The target is a bacterial protein containing DUF1844, a domain of unknown function. The site considered here is mostly helical, with flanking loops, and combines hydrophobic patches with small polar residues and a stretch rich in charged side chains.

Target sequence: MSENETRANGEKAREGSADLANELPPLDFSTFILSLSTSVVMNLGLVENPVTKQTEKEPAVAKQTIDLIALLKDKTKGNLTGEEAKLLDDVLHELRVWYCKAIV

The starting design, an 81-residue minibinder: SYLAELEKLLNMFQQAMSDYRETGDKEGLIESFKEGEQEAKELVEELEAEEGLSEEEKQEFASAKQFLAIYEVWVQKYENN

The predicted pose of the binder on its target:
Amino acid sequence: MSENETRANGEKAREGSADLANELPPLDFSTFILSLSTSVVMNLGLVENPVTKQTEKEPAVAKQTIDLIALLKDKTKGNLTGEEAKLLDDVLHELRVWYCKAIV
Amino acid sequence: SYLAELEKLLNMFQQAMSDYRETGDKEGLIESFKEGEQEAKELVEELEAEEGLSEEEKQEFASAKQFLAIYEVWVQKYENN
Repeated sequence: MSENETRANGEKAREGSADLANELPPLDFSTFILSLSTSVVMNLGLVENPVTKQTEKEPAVAKQTIDLIALLKDKTKGNLTGEEAKLLDDVLHELRVWYCKAIV
Repeated sequence: SYLAELEKLLNMFQQAMSDYRETGDKEGLIESFKEGEQEAKELVEELEAEEGLSEEEKQEFASAKQFLAIYEVWVQKYENN
């Protein structure tokens, strides 16, 4: 009887690194969603950009990013942990509320 | 490795947002986000002080800076709106 490795054996450090994305830390889904959500907040003009100290308002970009987050929710349906799904729902709700307020 | 610290930063955000969605306690949300901001800042400072970061630590440093920016933005969002 041959010993087979654990399921995790094949996914480590063997992935190619030709693309810039492959040099970044592995993103978990929740952190990726938080990153996108944070850029929406900035693009809605709700805060100063922490580097420039200026408020920038790009509502079309904000809406496109909200729509991307919603697309990700649809495409990952049935494939998220309870915590991932909860965070995604919570931030998407907040972003939609703030978007509606910002365009009025 | 700083994976536990990064996981804590994520969990703090998730819990604070979940609690806010249930209670509407904006002051509690801001307080929790400021705690996460301070913790992210301390992690960034610790990694900035190291020389010769491993490849894993370079990735963790990028993630820590990302969390610091996230917390800074969300604190400001709720304090000012």

The binder met the target mainly through two helices. Helix 1 ran from target S30 and L34 toward L87, D90 and H93, while helix 3 lay along target T31 to M42 and reached the L46 to P50 loop, E94 and W98. Each step made one substitution in the running best. All structures and effects on binding described here came from computation rather than measurement.

## Step 1: Q14Y

With Q14Y in binder helix 1, predicted affinity fell sharply. The glutamine had hydrogen-bonded to target S30 and rested against L87. The variant could not be placed reliably, so a poor fit for the rigid aromatic ring is only an inference.

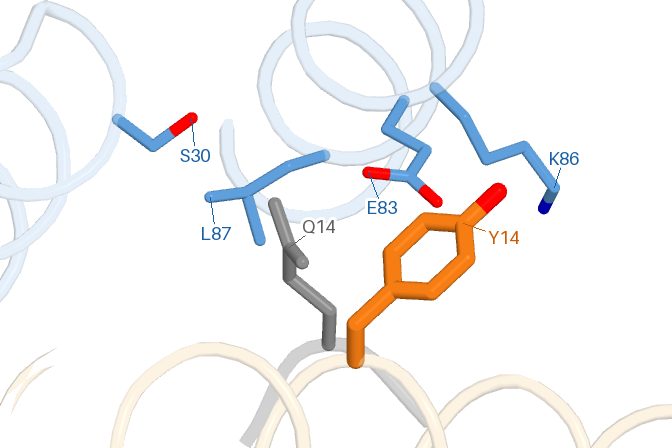
Q14Y laid onto the earlier pose, with the old side chain gray, the new one orange and target S30, E83, K86 and L87 blue. Only one of the repeated predictions is pictured each time, with dashes for its possible hydrogen bonds; some don't hold up in repeat predictions, and the text doesn't count them.

## Step 2: M17K

M17K, a turn along the same helix, ranked worse. The methionine had lain against target D90, whereas the lysine formed a salt bridge with target E94. Binder F13 and Q14 both lost contact with target L87, and binder R21 lost its packing against D90. The new charge pair apparently did not repay those losses.

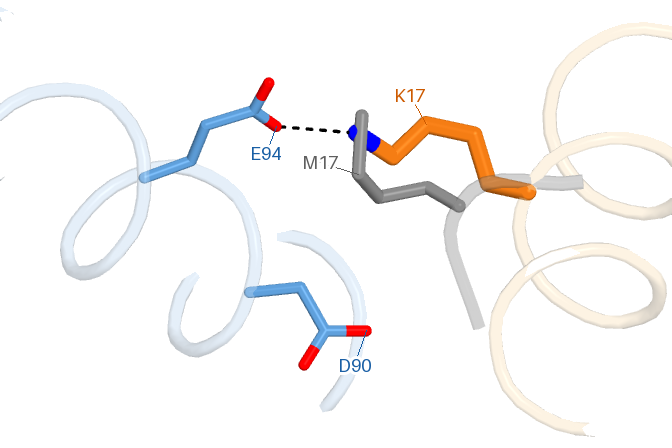
M17K beside target D90 and E94.

## Step 3: V73L

Lengthening a helix 3 side chain through V73L caused a large drop in predicted affinity. The valine had nestled among target T38, V41, M42, V47 and P50, and leucine kept all of these except V41. Both residues are hydrophobic, so the pocket probably prefers the compact shape of valine.

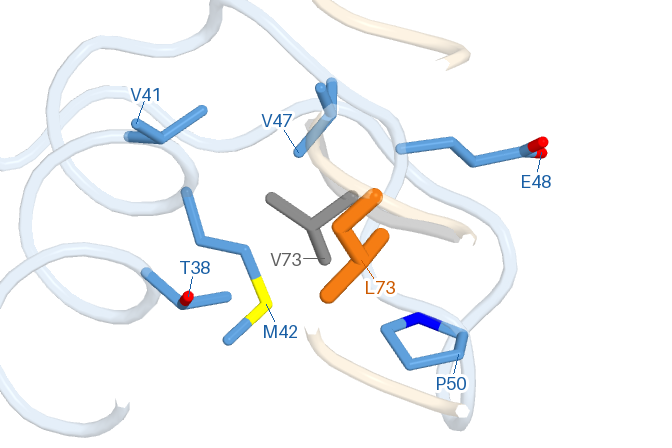
V73L among target T38, V41, M42, V47 and P50.

## Step 4: R21L

The helix 1 substitution R21L ranked far worse. Although the arginine sat near the like charge of target K86, it had contacted target D90 and H93 and formed a salt bridge with D90. Leucine cannot pair with an acid, which may have mattered, but the variant gave no dependable pose to inspect.

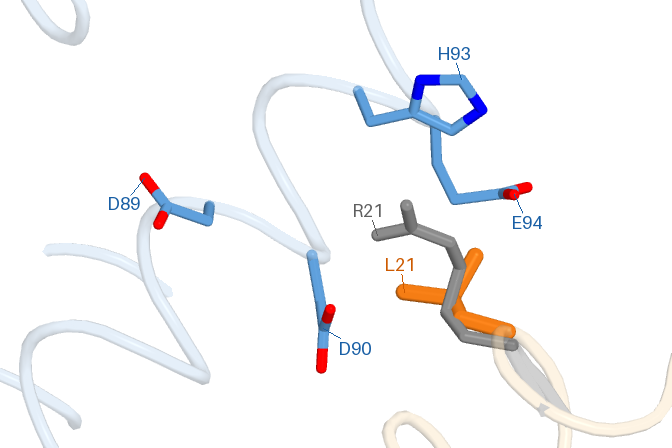
R21L laid onto the earlier pose, near target D89, D90, H93 and E94.

## Step 5: S18Q

Predicted affinity fell steeply with S18Q. This helix 1 serine had only grazed target K86 and D90, and the glutamine settled against K86. Binder L10 gained target L34, but binder W74 and N81 lost their packing against target T38 and W98, respectively. The longer side chain may have shifted the binder at the expense of distant contacts.

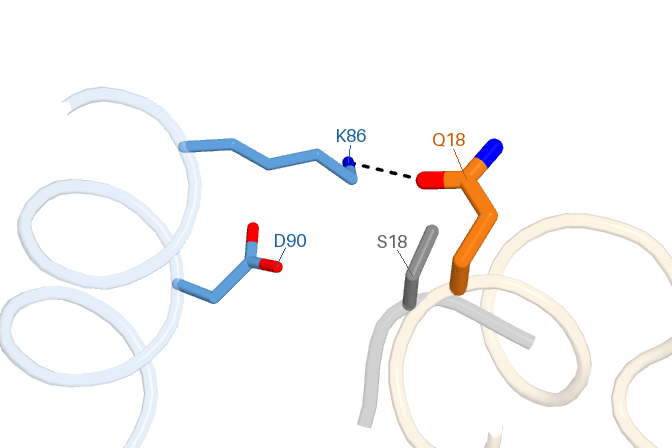
S18Q with target K86 and D90.

## Step 6: E72Q

E72Q, in helix 3, ranked better and became the running best. The glutamate had scarcely reached target P50, while the glutamine packed against it. Binder R21 also gained a hydrogen bond to target H93. A neutral amide is plausibly easier to hold beside a nonpolar proline ring than a carboxylate, which prefers to stay hydrated.

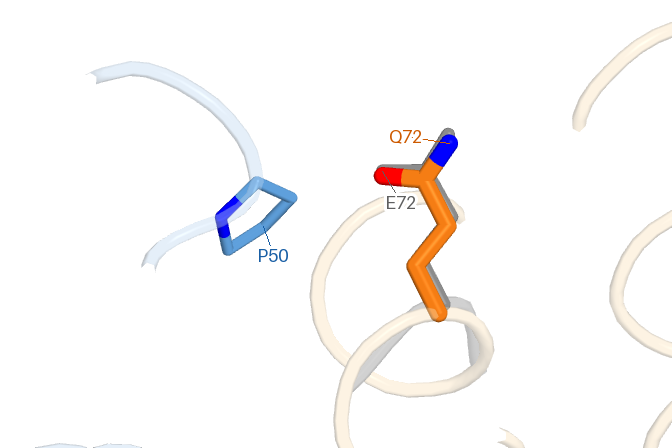
E72Q next to target P50.

## Step 7: Q66I

Added to the E72Q design, Q66I lowered predicted affinity greatly. The helix 3 glutamine had hydrogen-bonded to target S35, but isoleucine only brushed target E23 and S35. It seems to have given up a polar interaction without finding hydrophobic surface in return.

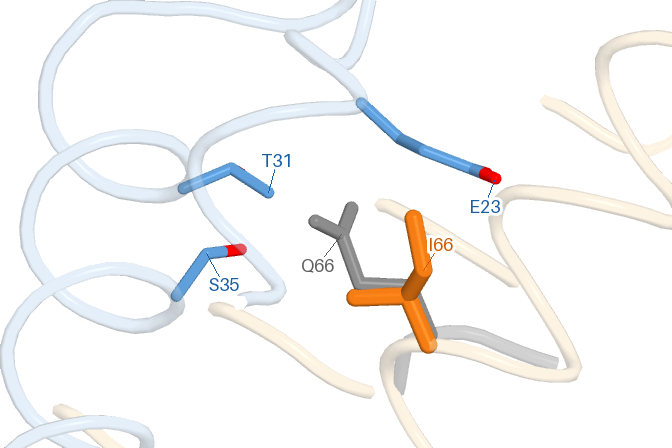
Q66I with target E23, T31 and S35.

## Step 8: Y78R

Near the end of helix 3, Y78R ranked far worse. The tyrosine had hydrogen-bonded to target E94 and leaned on W98. Arginine might look like a good partner for that glutamate, yet no reliable pose emerged. Loss of the aromatic ring is a possible cause.

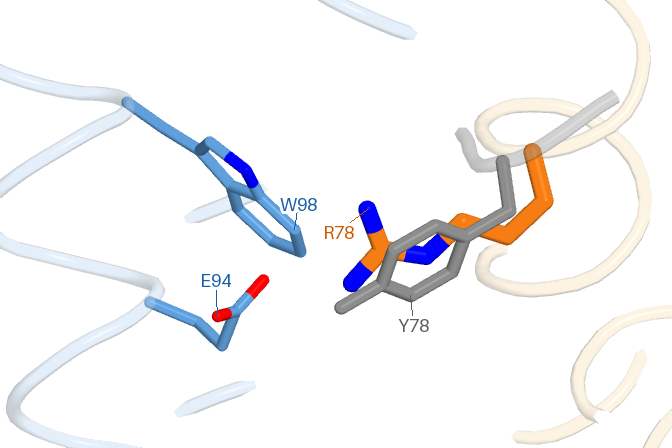
Y78R laid onto the earlier pose, beside target E94 and W98.

## Step 9: R21N

R21N brought a steep fall in predicted affinity. In the running best, the arginine lay across target D90, H93 and E94, with a salt bridge to D90 and a hydrogen bond to H93. The variant's placement was uncertain, but asparagine is probably too short to do the same work, and it carries no charge.

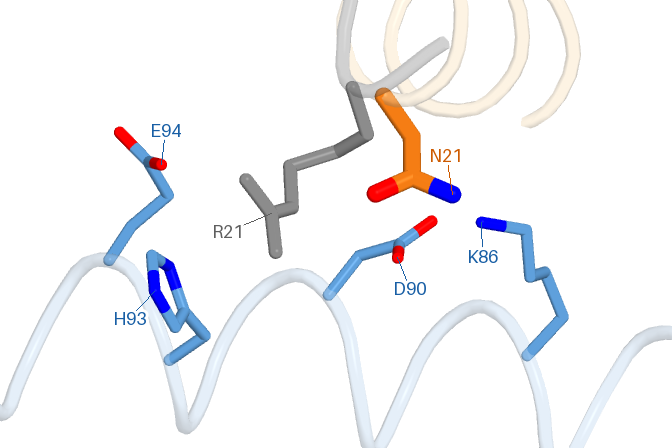
R21N laid onto the earlier pose, near target K86, D90, H93 and E94.

## Step 10: F67I

The design carrying F67I in helix 3 ranked far worse. Phenylalanine had pressed against target T31, whereas isoleucine held no consistent target contact. Binder Q66 and W74 gained contacts with target T31 and L95, but binder I70 lost target T38, Q72 lost P50, and R21 lost its hydrogen bond to H93. Hydrophobicity alone seemed insufficient without the ring's reach.

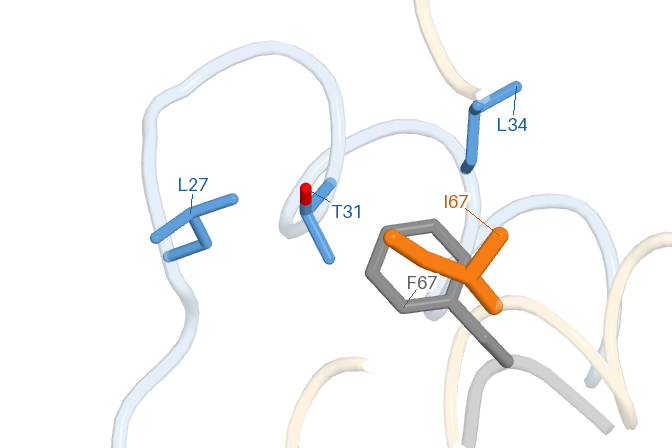
F67I with target L27, T31 and L34.

## Step 11: Y78F

Y78F left predicted affinity about the same and was not carried forward. Removing the hydroxyl ended the hydrogen bond to target E94, while the ring stayed against target W98. This suggests that the ring mattered more than the hydrogen bond.

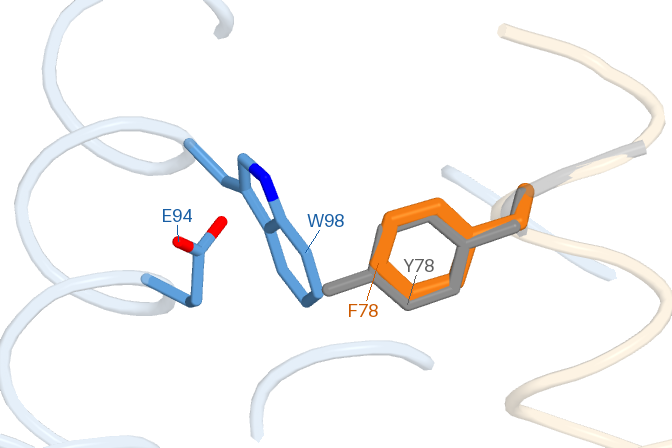
Y78F beside target E94 and W98.

## Step 12: F67V

Predicted affinity dropped heavily with F67V. The contact with target T31 disappeared, and valine found no lasting replacement. In helix 1, binder L10 and F13 lost target S30 and L87, and binder R21 lost its hydrogen bond to target H93. As with isoleucine, the effects spread, so the phenylalanine may help to seat the binder as a whole.

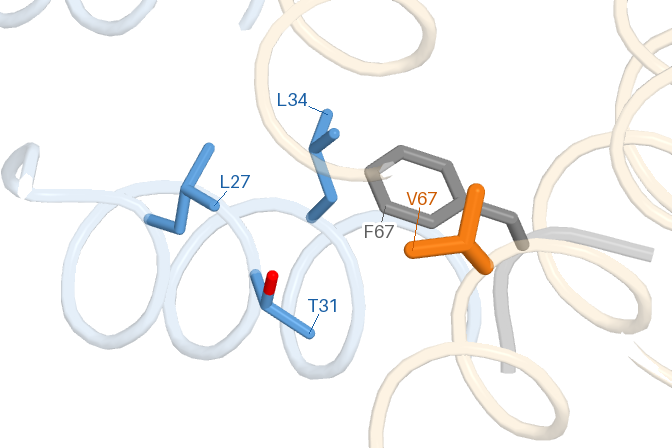
F67V with target L27, T31 and L34.

## Step 13: Y78K

Y78K ranked far worse than the running best. The tyrosine that had engaged target E94 and W98 was gone, and the variant could not be positioned with confidence. Taken with the arginine and phenylalanine results, this suggests that a flexible, positive side chain cannot stand in for a ring here.

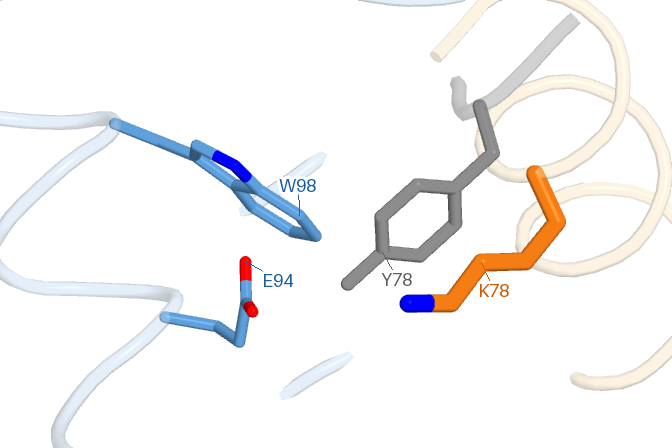
Y78K with target E94 and W98.

## Step 14: Q76Y

With Q76Y in helix 3, predicted affinity fell a long way. Tyrosine kept the glutamine's contact with target V47 but lost its hydrogen bond to the backbone of target E48. Binder Q72 and V73 also lost target P50, and the bond from binder R21 to target H93 disappeared. The glutamine's amide probably helped hold the target loop against the binder.

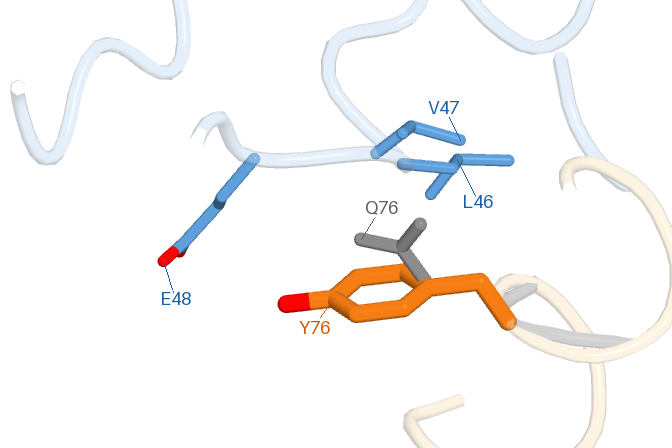
Q76Y near target L46, V47 and E48, with the old binder laid onto the new pose.

## Step 15: Q14R

Predicted affinity rose with Q14R, which joined E72Q in the running best. In place of the glutamine's contacts with target S30 and L87, arginine lay against target E83 and formed a salt bridge with it. That apparently outweighed the losses, including the hydrogen bond from binder R21 to target H93. Unlike the tyrosine of step 1, arginine offered a flexible chain and a complementary charge.

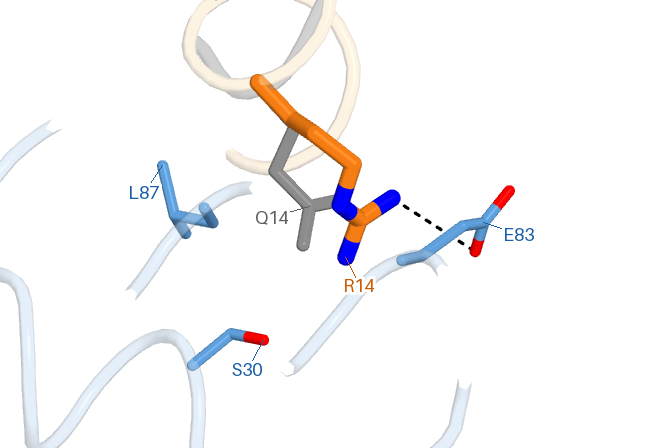
Q14R with target S30, E83 and L87.

## Step 16: K77A

K77A, in helix 3, ranked about level with the running best and was not kept. The lysine touched target V41, L46 and W98, and by now lacked its starting salt bridge to target E94. Alanine retained only W98, while binder M17 gained target E94. Perhaps the lysine's extra packing had been offset by the cost of holding a charge among hydrophobic residues.

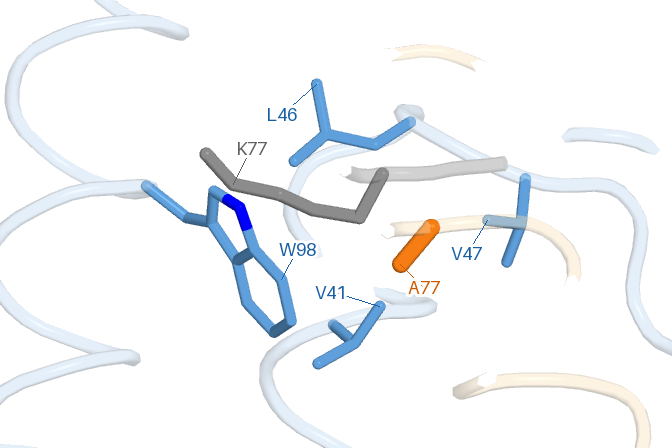
K77A among target V41, L46, V47 and W98.

## Step 17: R21L

R21L, this time in the design carrying E72Q and Q14R, ranked worse. Leucine stayed against target D90 and E94 but lost H93 and the salt bridge to D90. Binder R14 gained target L87, and binder W74 lost target V91. The penalty was milder than in step 4, possibly because the retained substitutions steadied the interface, but arginine was still preferred.

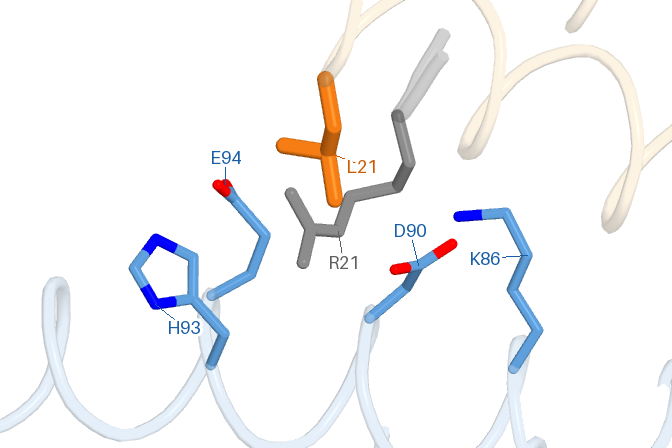
R21L with target K86, D90, H93 and E94.

## Step 18: K77L

K77L raised predicted affinity and became the running best. Leucine touched the same target residues as lysine, V41, L46 and W98. Binder M17 and Y20 gained target E94, binder W74 traded packing against target T38 and V91 for L95, and binder V73 lost target V47. Alongside the alanine result, this suggests that the benefit lay in removing the charge while still covering the hydrophobic patch.

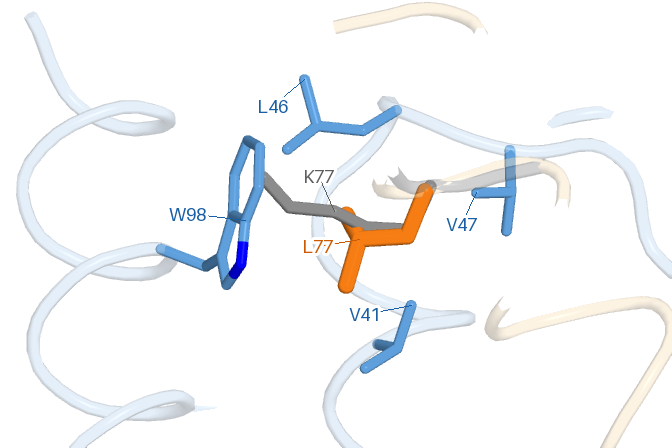
K77L among target V41, L46, V47 and W98, with the old binder laid onto the new pose.

## The final design

The best design overall carried Q14R, E72Q and K77L. It ranked far better than the start, and its interface was predicted with confidence.

Final sequence: SYLAELEKLLNMFRQAMSDYRETGDKEGLIESFKEGEQEAKELVEELEAEEGLSEEEKQEFASAKQFLAIYQVWVQLYENN

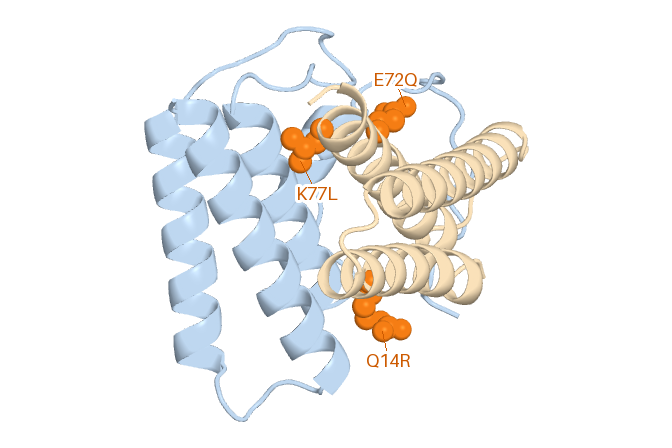
The final complex, with the target pale blue, the binder pale orange and the side chains that differ from the start as orange spheres.

## What this target wants from a binder

On binder helix 1, the predictions favor long, positive side chains that reach the target's acids: R14 for E83 and R21 for D90. Charge pairing did not help everywhere, since methionine outranked lysine at binder position 17. Small serine was preferred to glutamine at 18.

On helix 3, they favor closely fitted nonpolar side chains: phenylalanine at 67 against target T31, compact valine at 73 among target T38, V41, M42 and P50, leucine at 77 on target V41, L46 and W98, and an aromatic ring at 78 beside W98. Neutral glutamines suit binder positions 66 and 76, which hydrogen-bonded to target S35 and the E48 backbone, and 72, beside target P50. Binder F13, I70, W74 and N81 also carried the modelled interface, though no alternatives were tried there.

The predictions argue against tyrosine at binder position 14, shorter neutral residues at 21, smaller branched ones at 67, leucine at 73 and positive charge at 78. They also disfavor trading the hydrogen bonds at 66 and 76 for more hydrophobic side chains.